# Side-chain swaps in a minibinder against a DUF2508 family protein

The target was a DUF2508 family protein from Eubacteriales, and the sequence used may be just one domain of it. Its binding site was a long, mostly helical surface where hydrophobic side chains lay among charged and polar ones.

Target sequence: MRVFSFPFGKKKVPSPLELRQAQLLEDLTETRRQLAAARCLFQQASDQDLVAASVYEINALQARYSYLLHQAKLHEVRRSAWAAS

Starting binder, 92 residues: DDDDFEEIIKEFRKEYYKEILPILELLVNFAKRLRARAEDDDDDDGEYKRRKLRRVIKVIRSAFEEAMALVEGTGDPEEQAKLEAARRRLRR

The two are predicted to dock like this:
Amino acid sequence: MRVFSFPFGKKKVPSPLELRQAQLLEDLTETRRQLAAARCLFQQASDQDLVAASVYEINALQARYSYLLHQAKLHEVRRSAWAAS
Amino acid sequence: DDDDFEEIIKEFRKEYYKEILPILELLVNFAKRLRARAEDDDDDDGEYKRRKLRRVIKVIRSAFEEAMALVEGTGDPEEQAKLEAARRRLRR
């Protein structure tokens, strides 16, 4: 069962690098969606314990987003080193 | 393909600031409300509430440090100044 889609017209199985790029973009997109949902919960919650839990969730999602951006940067550096080699 | 990926990542970095700054401002406002409640409460639970407040503030401060590190990569000093101003509101 496919979890993501590939461009039409290209039959070949994606390379390891292409799979990595697609996974990073999917994870970034999902993390942004989760962050927006956590923001909404934070703004709607009236229970102070639920609001505090939302703070921790927002922080974790932000850290994940930052991590994924760093991984994308490392992916570019590693790819360039291989090309130069 | 690789040029497309790099450009897409640049957009995610730019959108990160736009999304995170309002969230951080909301968190600062929450921390201020929590502090006011902890100060008004004279019972034995006050120390527990103050300890919980300190943990929440620490988490928010860490979130600001992460955001400032990422915005530094964009080189936009206005974004950095706005984040720093919001962070200063957390202190009192």

All structures and outcomes here came from computational predictions, not from experiments.

The binder's first helix lay along the site, running from target Leu25 and Ala72, past Tyr65, to Phe42 and Val55. Its second helix added a smaller set of contacts. Each variant was made from the best design so far, called the parent.

## 1. Leu27Tyr, Phe30Lys and Lys49Glu

Once Leu27Tyr, Phe30Lys and Lys49Glu were introduced, the design became a tighter binder in the prediction.

On the first helix, Tyr27 kept the leucine's contacts with target Phe42, Val55 and Ile58. Lys30 gave up target Ala52 and Val55 but still lay against Phe42 and Val51, and it hydrogen-bonded to the target backbone at Phe42, Gln43 and Ala45. Lysine can do both because it has a greasy stem and a polar tip. On the second helix, Glu49 gained a hydrogen bond to target Gln48, where the lysine had no lasting partner.

The swaps came together, so none could take sole credit. All three were carried forward.

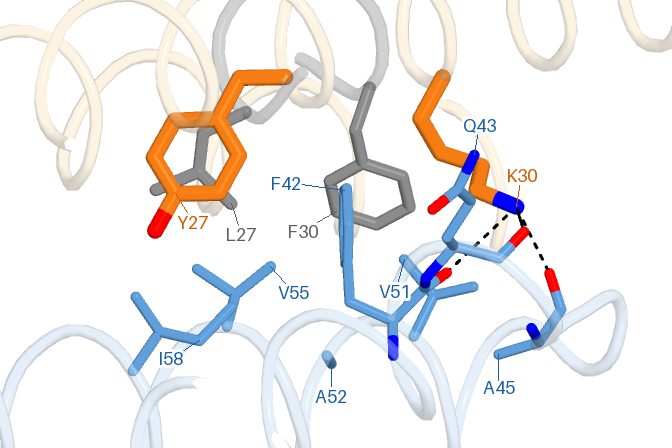
Phe30Lys and Leu27Tyr near target Phe42, Val51, Val55 and Ile58, with old side chains gray, new ones orange and target residues blue. These views use one predicted model apiece and draw its polar contacts as dashes; the description keeps to bonds found in a majority of the models.

## 2. Arg13Leu

For the Arg13Leu variant, predicted binding to the target deteriorated.

Both side chains rested on target Leu69 from the first helix, so the visible losses lay elsewhere. Binder Tyr16 let go of target Gln62, and binder Asp2 lost its hydrogen bond to target Gln21. The shorter, branched leucine may have changed how the helix sat. The parent kept Arg13.

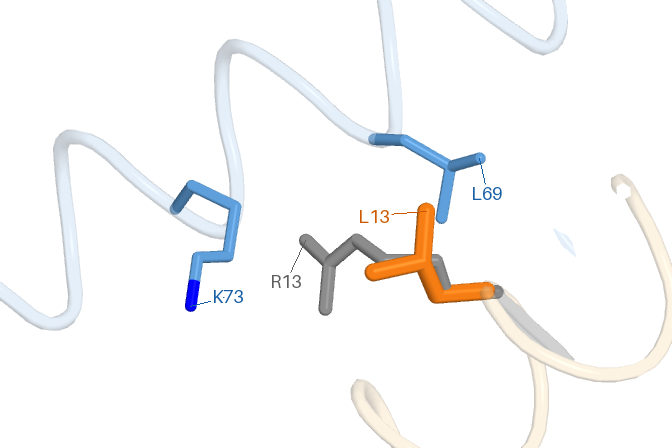
Arg13Leu beside target Leu69 and Lys73.

## 3. Asp1Glu

Next to the parent, the Asp1Glu variant was predicted to bind about equally well.

Neither residue made a lasting target contact from the binder's N-terminal loop. Lengthening an unengaged side chain while keeping its charge presumably changed little, and the swap was not kept.

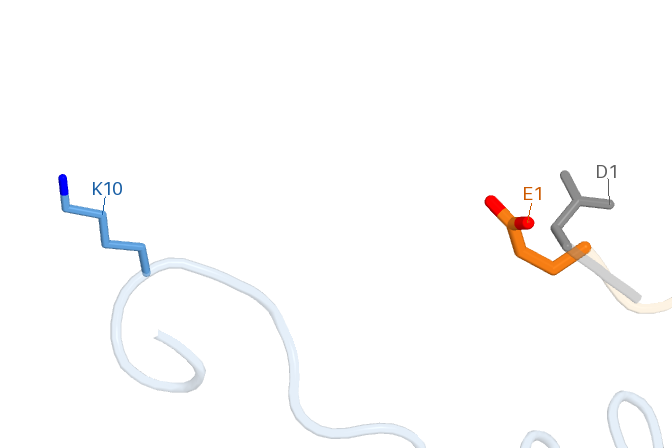
Asp1Glu shown with target Lys10.

## 4. Asp2Tyr, Ile9Leu and Phe12Met

With Asp2Tyr, Ile9Leu and Phe12Met introduced, modelled binding became neither tighter nor weaker.

All three sat on the first helix. Tyr2 still touched target Arg79, but without the aspartate's salt bridge to it or its hydrogen bond to target Gln21. Leu9 kept target Ala72 and lost Leu25. Met12 held target Leu25 and Leu28 while giving up Thr29, Arg32 and Tyr65.

The remaining hydrophobic packing may have been enough, although the swaps could also have offset one another. The parent stayed.

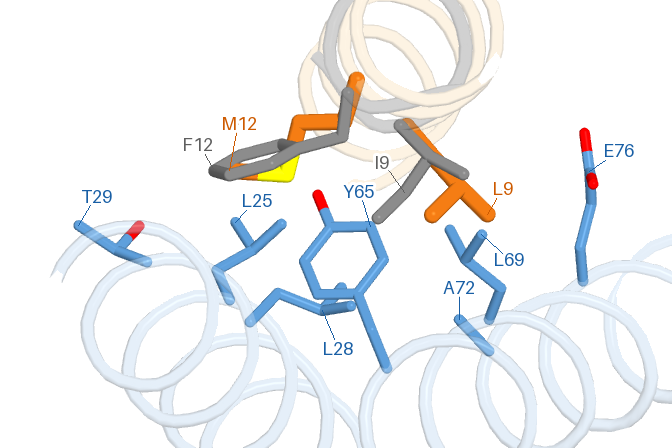
Phe12Met and Ile9Leu among target Leu25, Leu28, Tyr65 and Ala72.

## 5. Phe5Glu

For the Phe5Glu variant, computed binding deteriorated sharply.

Early in the first helix, Phe5 had nestled among target Gln21, Leu25, Ala72 and His75. Glutamate held none of them, and binder Asp2, Arg13 and Tyr16 each lost a contact too. A carboxylate is costly to strip of water and cannot replace a ring against leucine and alanine, so this single swap probably removed an anchor. It was discarded.

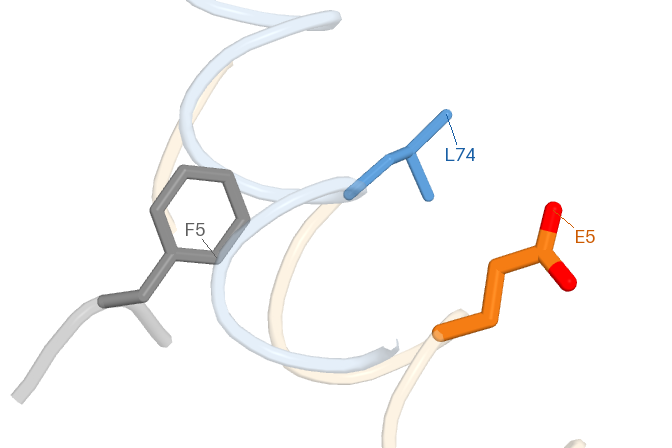
Phe5Glu with target Leu74, the old binder superimposed on the new pose.

## 6. Asp1Met, Ile8Trp and Ala63Ile

Compared with the parent, the variant carrying Asp1Met, Ile8Trp and Ala63Ile was predicted to bind far worse.

In the parent, Asp1 had been free, Ile8 on the first helix had touched target Leu25, and Ala63 on the second had grazed target Val55. The variant could not be placed reliably on the target, so its contacts offered no explanation. Crowding by the larger side chains at binder position 8 or 63 was only a possibility. None of the swaps was kept.

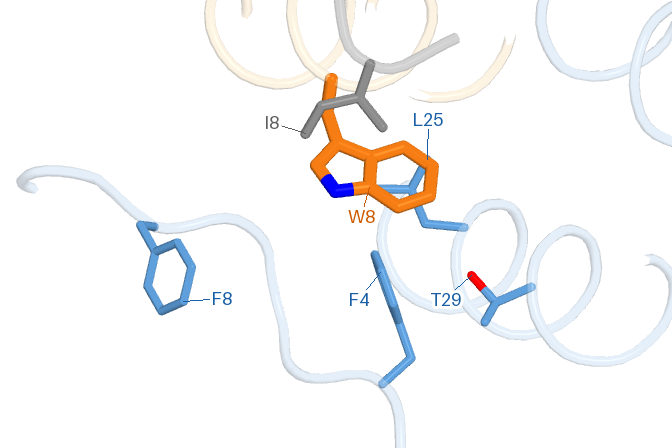
Ile8Trp with target Phe4, Phe8, Leu25 and Thr29.

## 7. Asp2Tyr, Tyr27Ile and Glu66Leu

Once Asp2Tyr, Tyr27Ile and Glu66Leu went in, the design became a much weaker binder in the model.

Tyr2 again lacked the aspartate's polar links. Ile27 kept target Phe42 and Val55 but no longer reached Ile58. On the second helix, Leu66 traded a hydrogen bond to target Asn59 for packing against target Gln62 and Ala63.

Since Asp2Tyr had been tolerated in variant 4, suspicion fell on the lost ring at 27 or the lost polar group at 66, though neither was tested alone. The parent was retained.

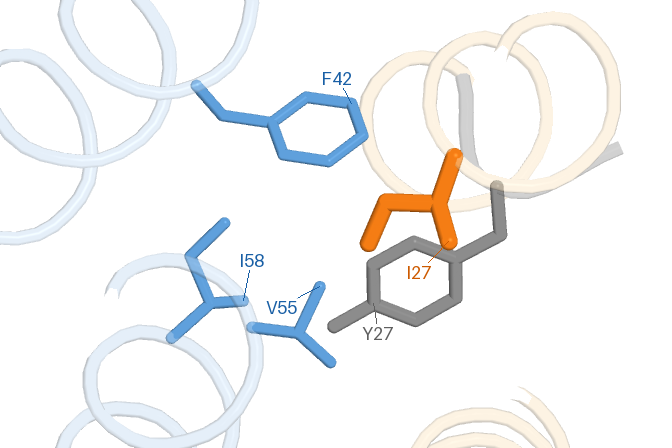
Tyr27Ile beside target Phe42, Val55 and Ile58.

## 8. Ile20Trp, Lys52His and Val56Met

For the variant with Ile20Trp, Lys52His and Val56Met, binding was expected to deteriorate.

On the first helix, Trp20 leaned on target Gln62, which isoleucine had only brushed. On the second, Met56 added target Ala52 to the valine's contacts with Gln48 and Val51. Binder His52 hydrogen-bonded to target Gln48 but lost the lysine's salt bridge to target Asp49.

The lost charge pair, or the extra bulk, may have outweighed the new packing. The swaps were dropped.

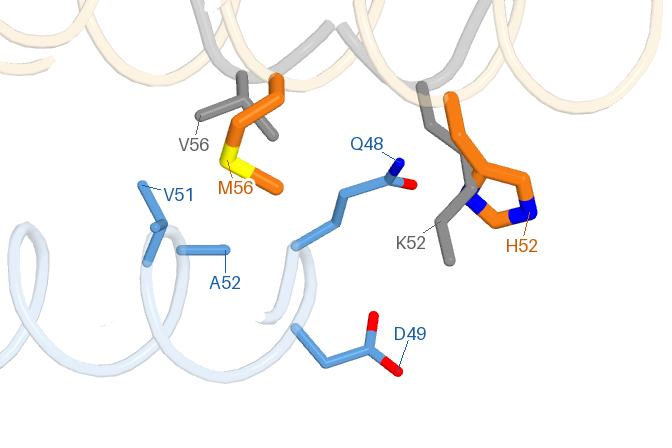
Val56Met and Lys52His near target Gln48, Asp49, Val51 and Ala52.

## 9. Asp2Ser, Phe12His and Leu26Phe

Next to the parent, the Asp2Ser, Phe12His and Leu26Phe variant bound far worse in the prediction.

Ser2 hydrogen-bonded to target Arg79 but could not form the salt bridge. His12 touched target Leu28 and hydrogen-bonded to Tyr65, while losing target Leu25, Thr29 and Arg32. Farther along the first helix, Phe26 met target Phe42 and Gln43, as leucine had.

Methionine had been tolerated at binder position 12 despite also shedding contacts, so histidine's polarity was a plausible but unproven cause. The parent stood.

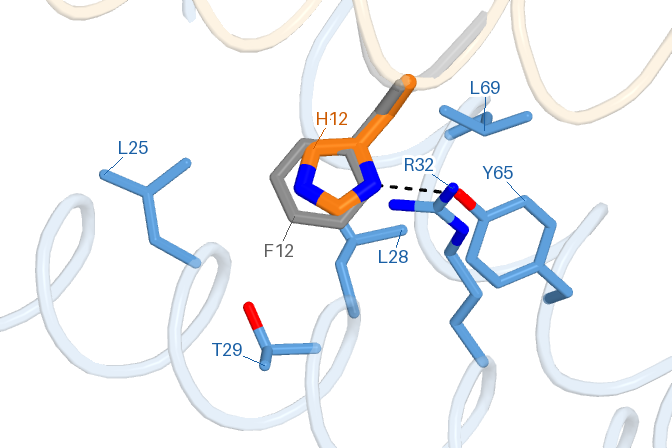
Phe12His among target Leu25, Leu28, Thr29, Arg32 and Tyr65.

## 10. Ile9Val, Glu49Arg and Arg55Trp

After Ile9Val, Glu49Arg and Arg55Trp were introduced, predicted binding became weaker.

The smaller Val9 kept target Ala72 but lost Leu25. Arg49 only skimmed target Gln48, where glutamate had made a hydrogen bond. Trp55 on the second helix reached target Ala52, whereas the arginine had been unengaged.

The same Leu25 contact had gone in variant 4 without a net penalty, and the contacts did not single out a culprit. Nothing was carried forward.

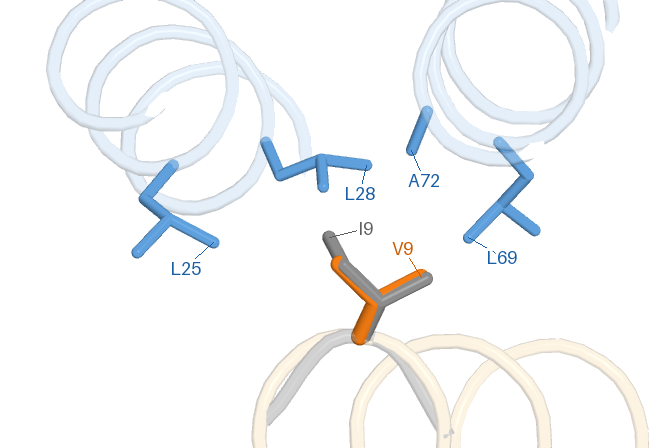
Ile9Val with target Leu25, Leu28, Leu69 and Ala72.

## 11. Lys30Val

For the Lys30Val variant, modelled binding persisted essentially unchanged.

Valine kept target Phe42 but lost Val51 and the lysine's hydrogen bonds to the target backbone. Meanwhile binder Tyr16 picked up target Ser66, and binder Ile23 picked up target Gln62. The hydrogen bonds therefore looked dispensable, perhaps because water can satisfy the same backbone groups. Lys30 stayed in the parent.

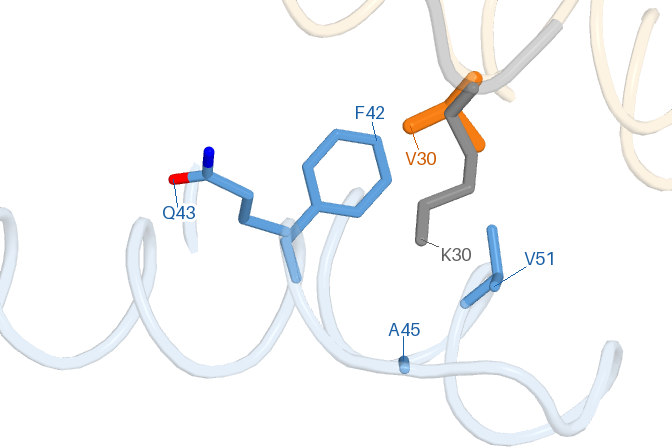
Lys30Val beside target Phe42, Gln43, Ala45 and Val51.

## 12. Pro22Leu

Set against the parent, the Pro22Leu variant was predicted to bind better.

Pro22, in the middle of the first helix, had made no lasting target contact, while leucine lay against target Arg39. Binder Tyr16 and Glu19 also gained packing on target Leu35, and Tyr16 on target Ser66.

Proline lacks the backbone NH that a helix uses for hydrogen bonding, and it often causes a bend. Replacing it may have both added a contact and seated the neighbouring turns better. This variant became the parent.

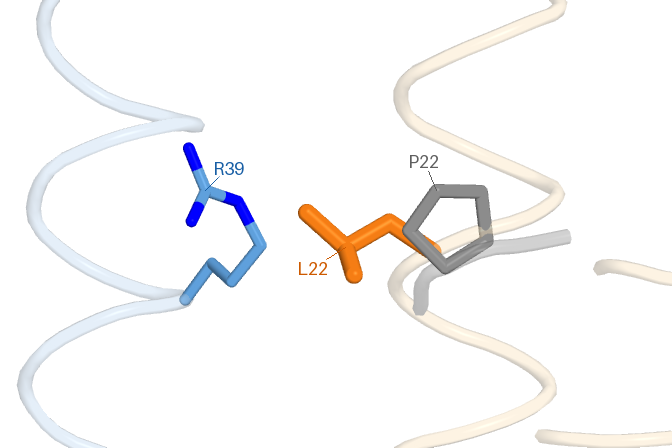
Pro22Leu next to target Arg39.

## 13. Glu6Asn

Once Glu6Asn was introduced, the design was computed to be neither a tighter nor a weaker binder.

Glu6 on the first helix had sat close to the like-charged target Glu76. Asparagine kept the contact and removed the charge. The repulsion was probably mild, as it often is when water screens surface charges. The swap was not adopted.

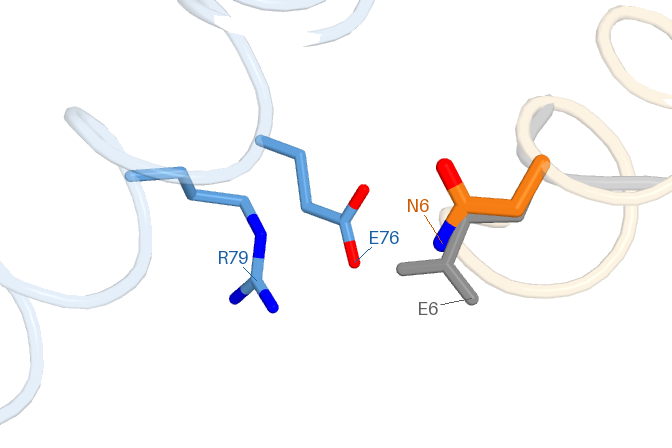
Glu6Asn near target Glu76 and Arg79.

## 14. Phe12Glu, Lys30Tyr and Leu53Val

For the variant with Phe12Glu, Lys30Tyr and Leu53Val, predicted binding deteriorated greatly.

Glu12 stayed against target Leu28, Arg32 and Tyr65, adding a salt bridge to Arg32 and hydrogen bonds to Thr29 and Tyr65. Tyr30 kept target Phe42 and Val51 without the lysine's hydrogen bonds, and Val53 on the second helix lost target Gln48. Binder Ile9 and Tyr16 also parted from target Ala72 and Gln62, respectively.

As with histidine, new polar bonds at position 12 may not have repaid the loss of a hydrophobic ring, although the other swaps could have contributed. All three were rejected.

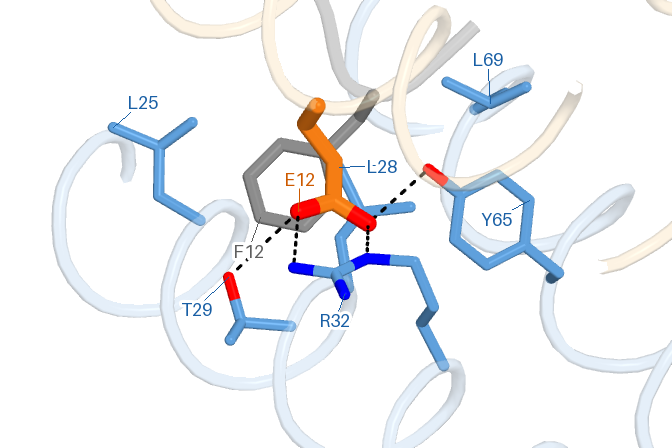
Phe12Glu among target Leu28, Thr29, Arg32 and Tyr65.

## 15. Glu49Asp

Next to the parent, the Glu49Asp variant was expected to bind about equally well.

The shorter aspartate hardly reached target Gln48 and lost the hydrogen bond, while binder Tyr27 slipped off target Ile58. Neither contact seemed essential, which cautioned against blaming their loss for variants 7 and 10. Glu49 was retained.

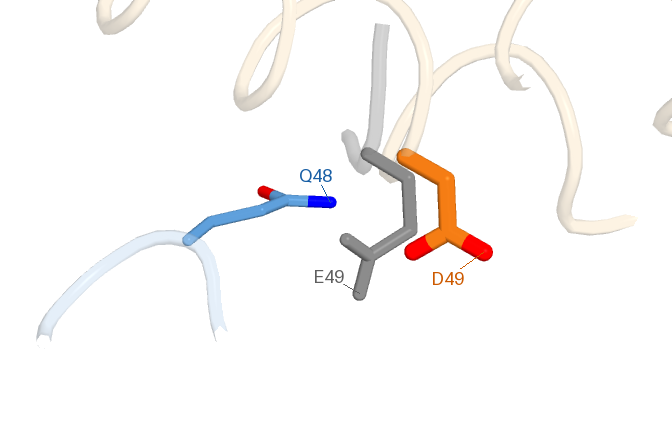
Glu49Asp beside target Gln48.

## 16. Asp1Asn, Ile9Thr and Ala38Leu

With Asp1Asn, Ile9Thr and Ala38Leu in place, predicted binding became neither tighter nor weaker.

Asn1 just brushed target Gln21, and position 38 on the first helix stayed unengaged. Thr9 kept the isoleucine's contact with target Ala72 and added a hydrogen bond to target Glu76. With a methyl and a hydroxyl, threonine may have suited this border between nonpolar and charged surface. The parent was unchanged.

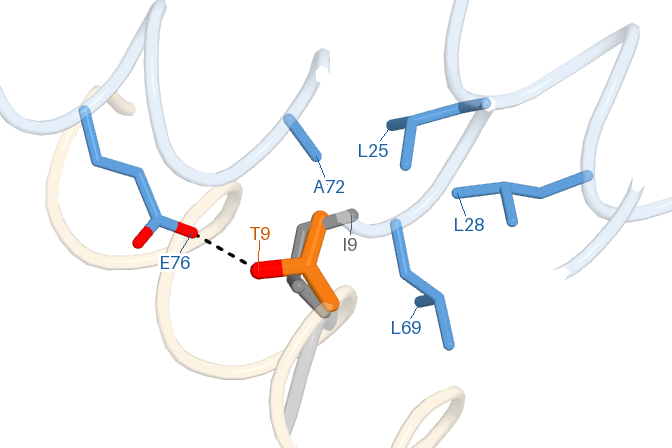
Ile9Thr with target Leu25, Ala72 and Glu76.

## The best design and what this target wanted

The best design came from variant 12 and carried Pro22Leu, Leu27Tyr, Phe30Lys and Lys49Glu. It was predicted to bind far better than the start, with a confidently modelled interface.

Final sequence: DDDDFEEIIKEFRKEYYKEILLILELYVNKAKRLRARAEDDDDDDGEYERRKLRRVIKVIRSAFEEAMALVEGTGDPEEQAKLEAARRRLRR

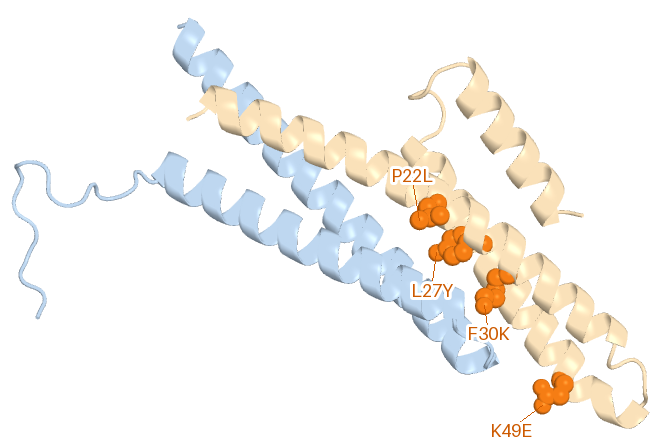
The whole final complex, with the target pale blue, the binder pale orange and side chains that differ from the start as orange spheres.

The predictions favored a long first helix with hydrophobic side chains spaced along the site. Binder Phe5, against target Leu25 and Ala72, was the clearest anchor. Position 12 appeared to need something nonpolar, phenylalanine or methionine, beside target Leu28. Arginine did better than leucine at 13, and leucine better than proline at 22. Binder Tyr16 and Ile23 covered the middle of the site, though neither was varied.

Around target Phe42, the favored combination was binder Tyr27 with either lysine or valine at 30. The second helix added packing through Val56 and Val59 and a hydrogen bond through Glu66. Binder positions 1, 6 and 9 accepted modest changes, and 49 accepted either acid.

The predictions argued most directly against an acid at binder position 5 and a proline at 22. With less certainty, because those swaps came in groups, they also disfavored polar residues at 12 and enlarging several interface side chains at once.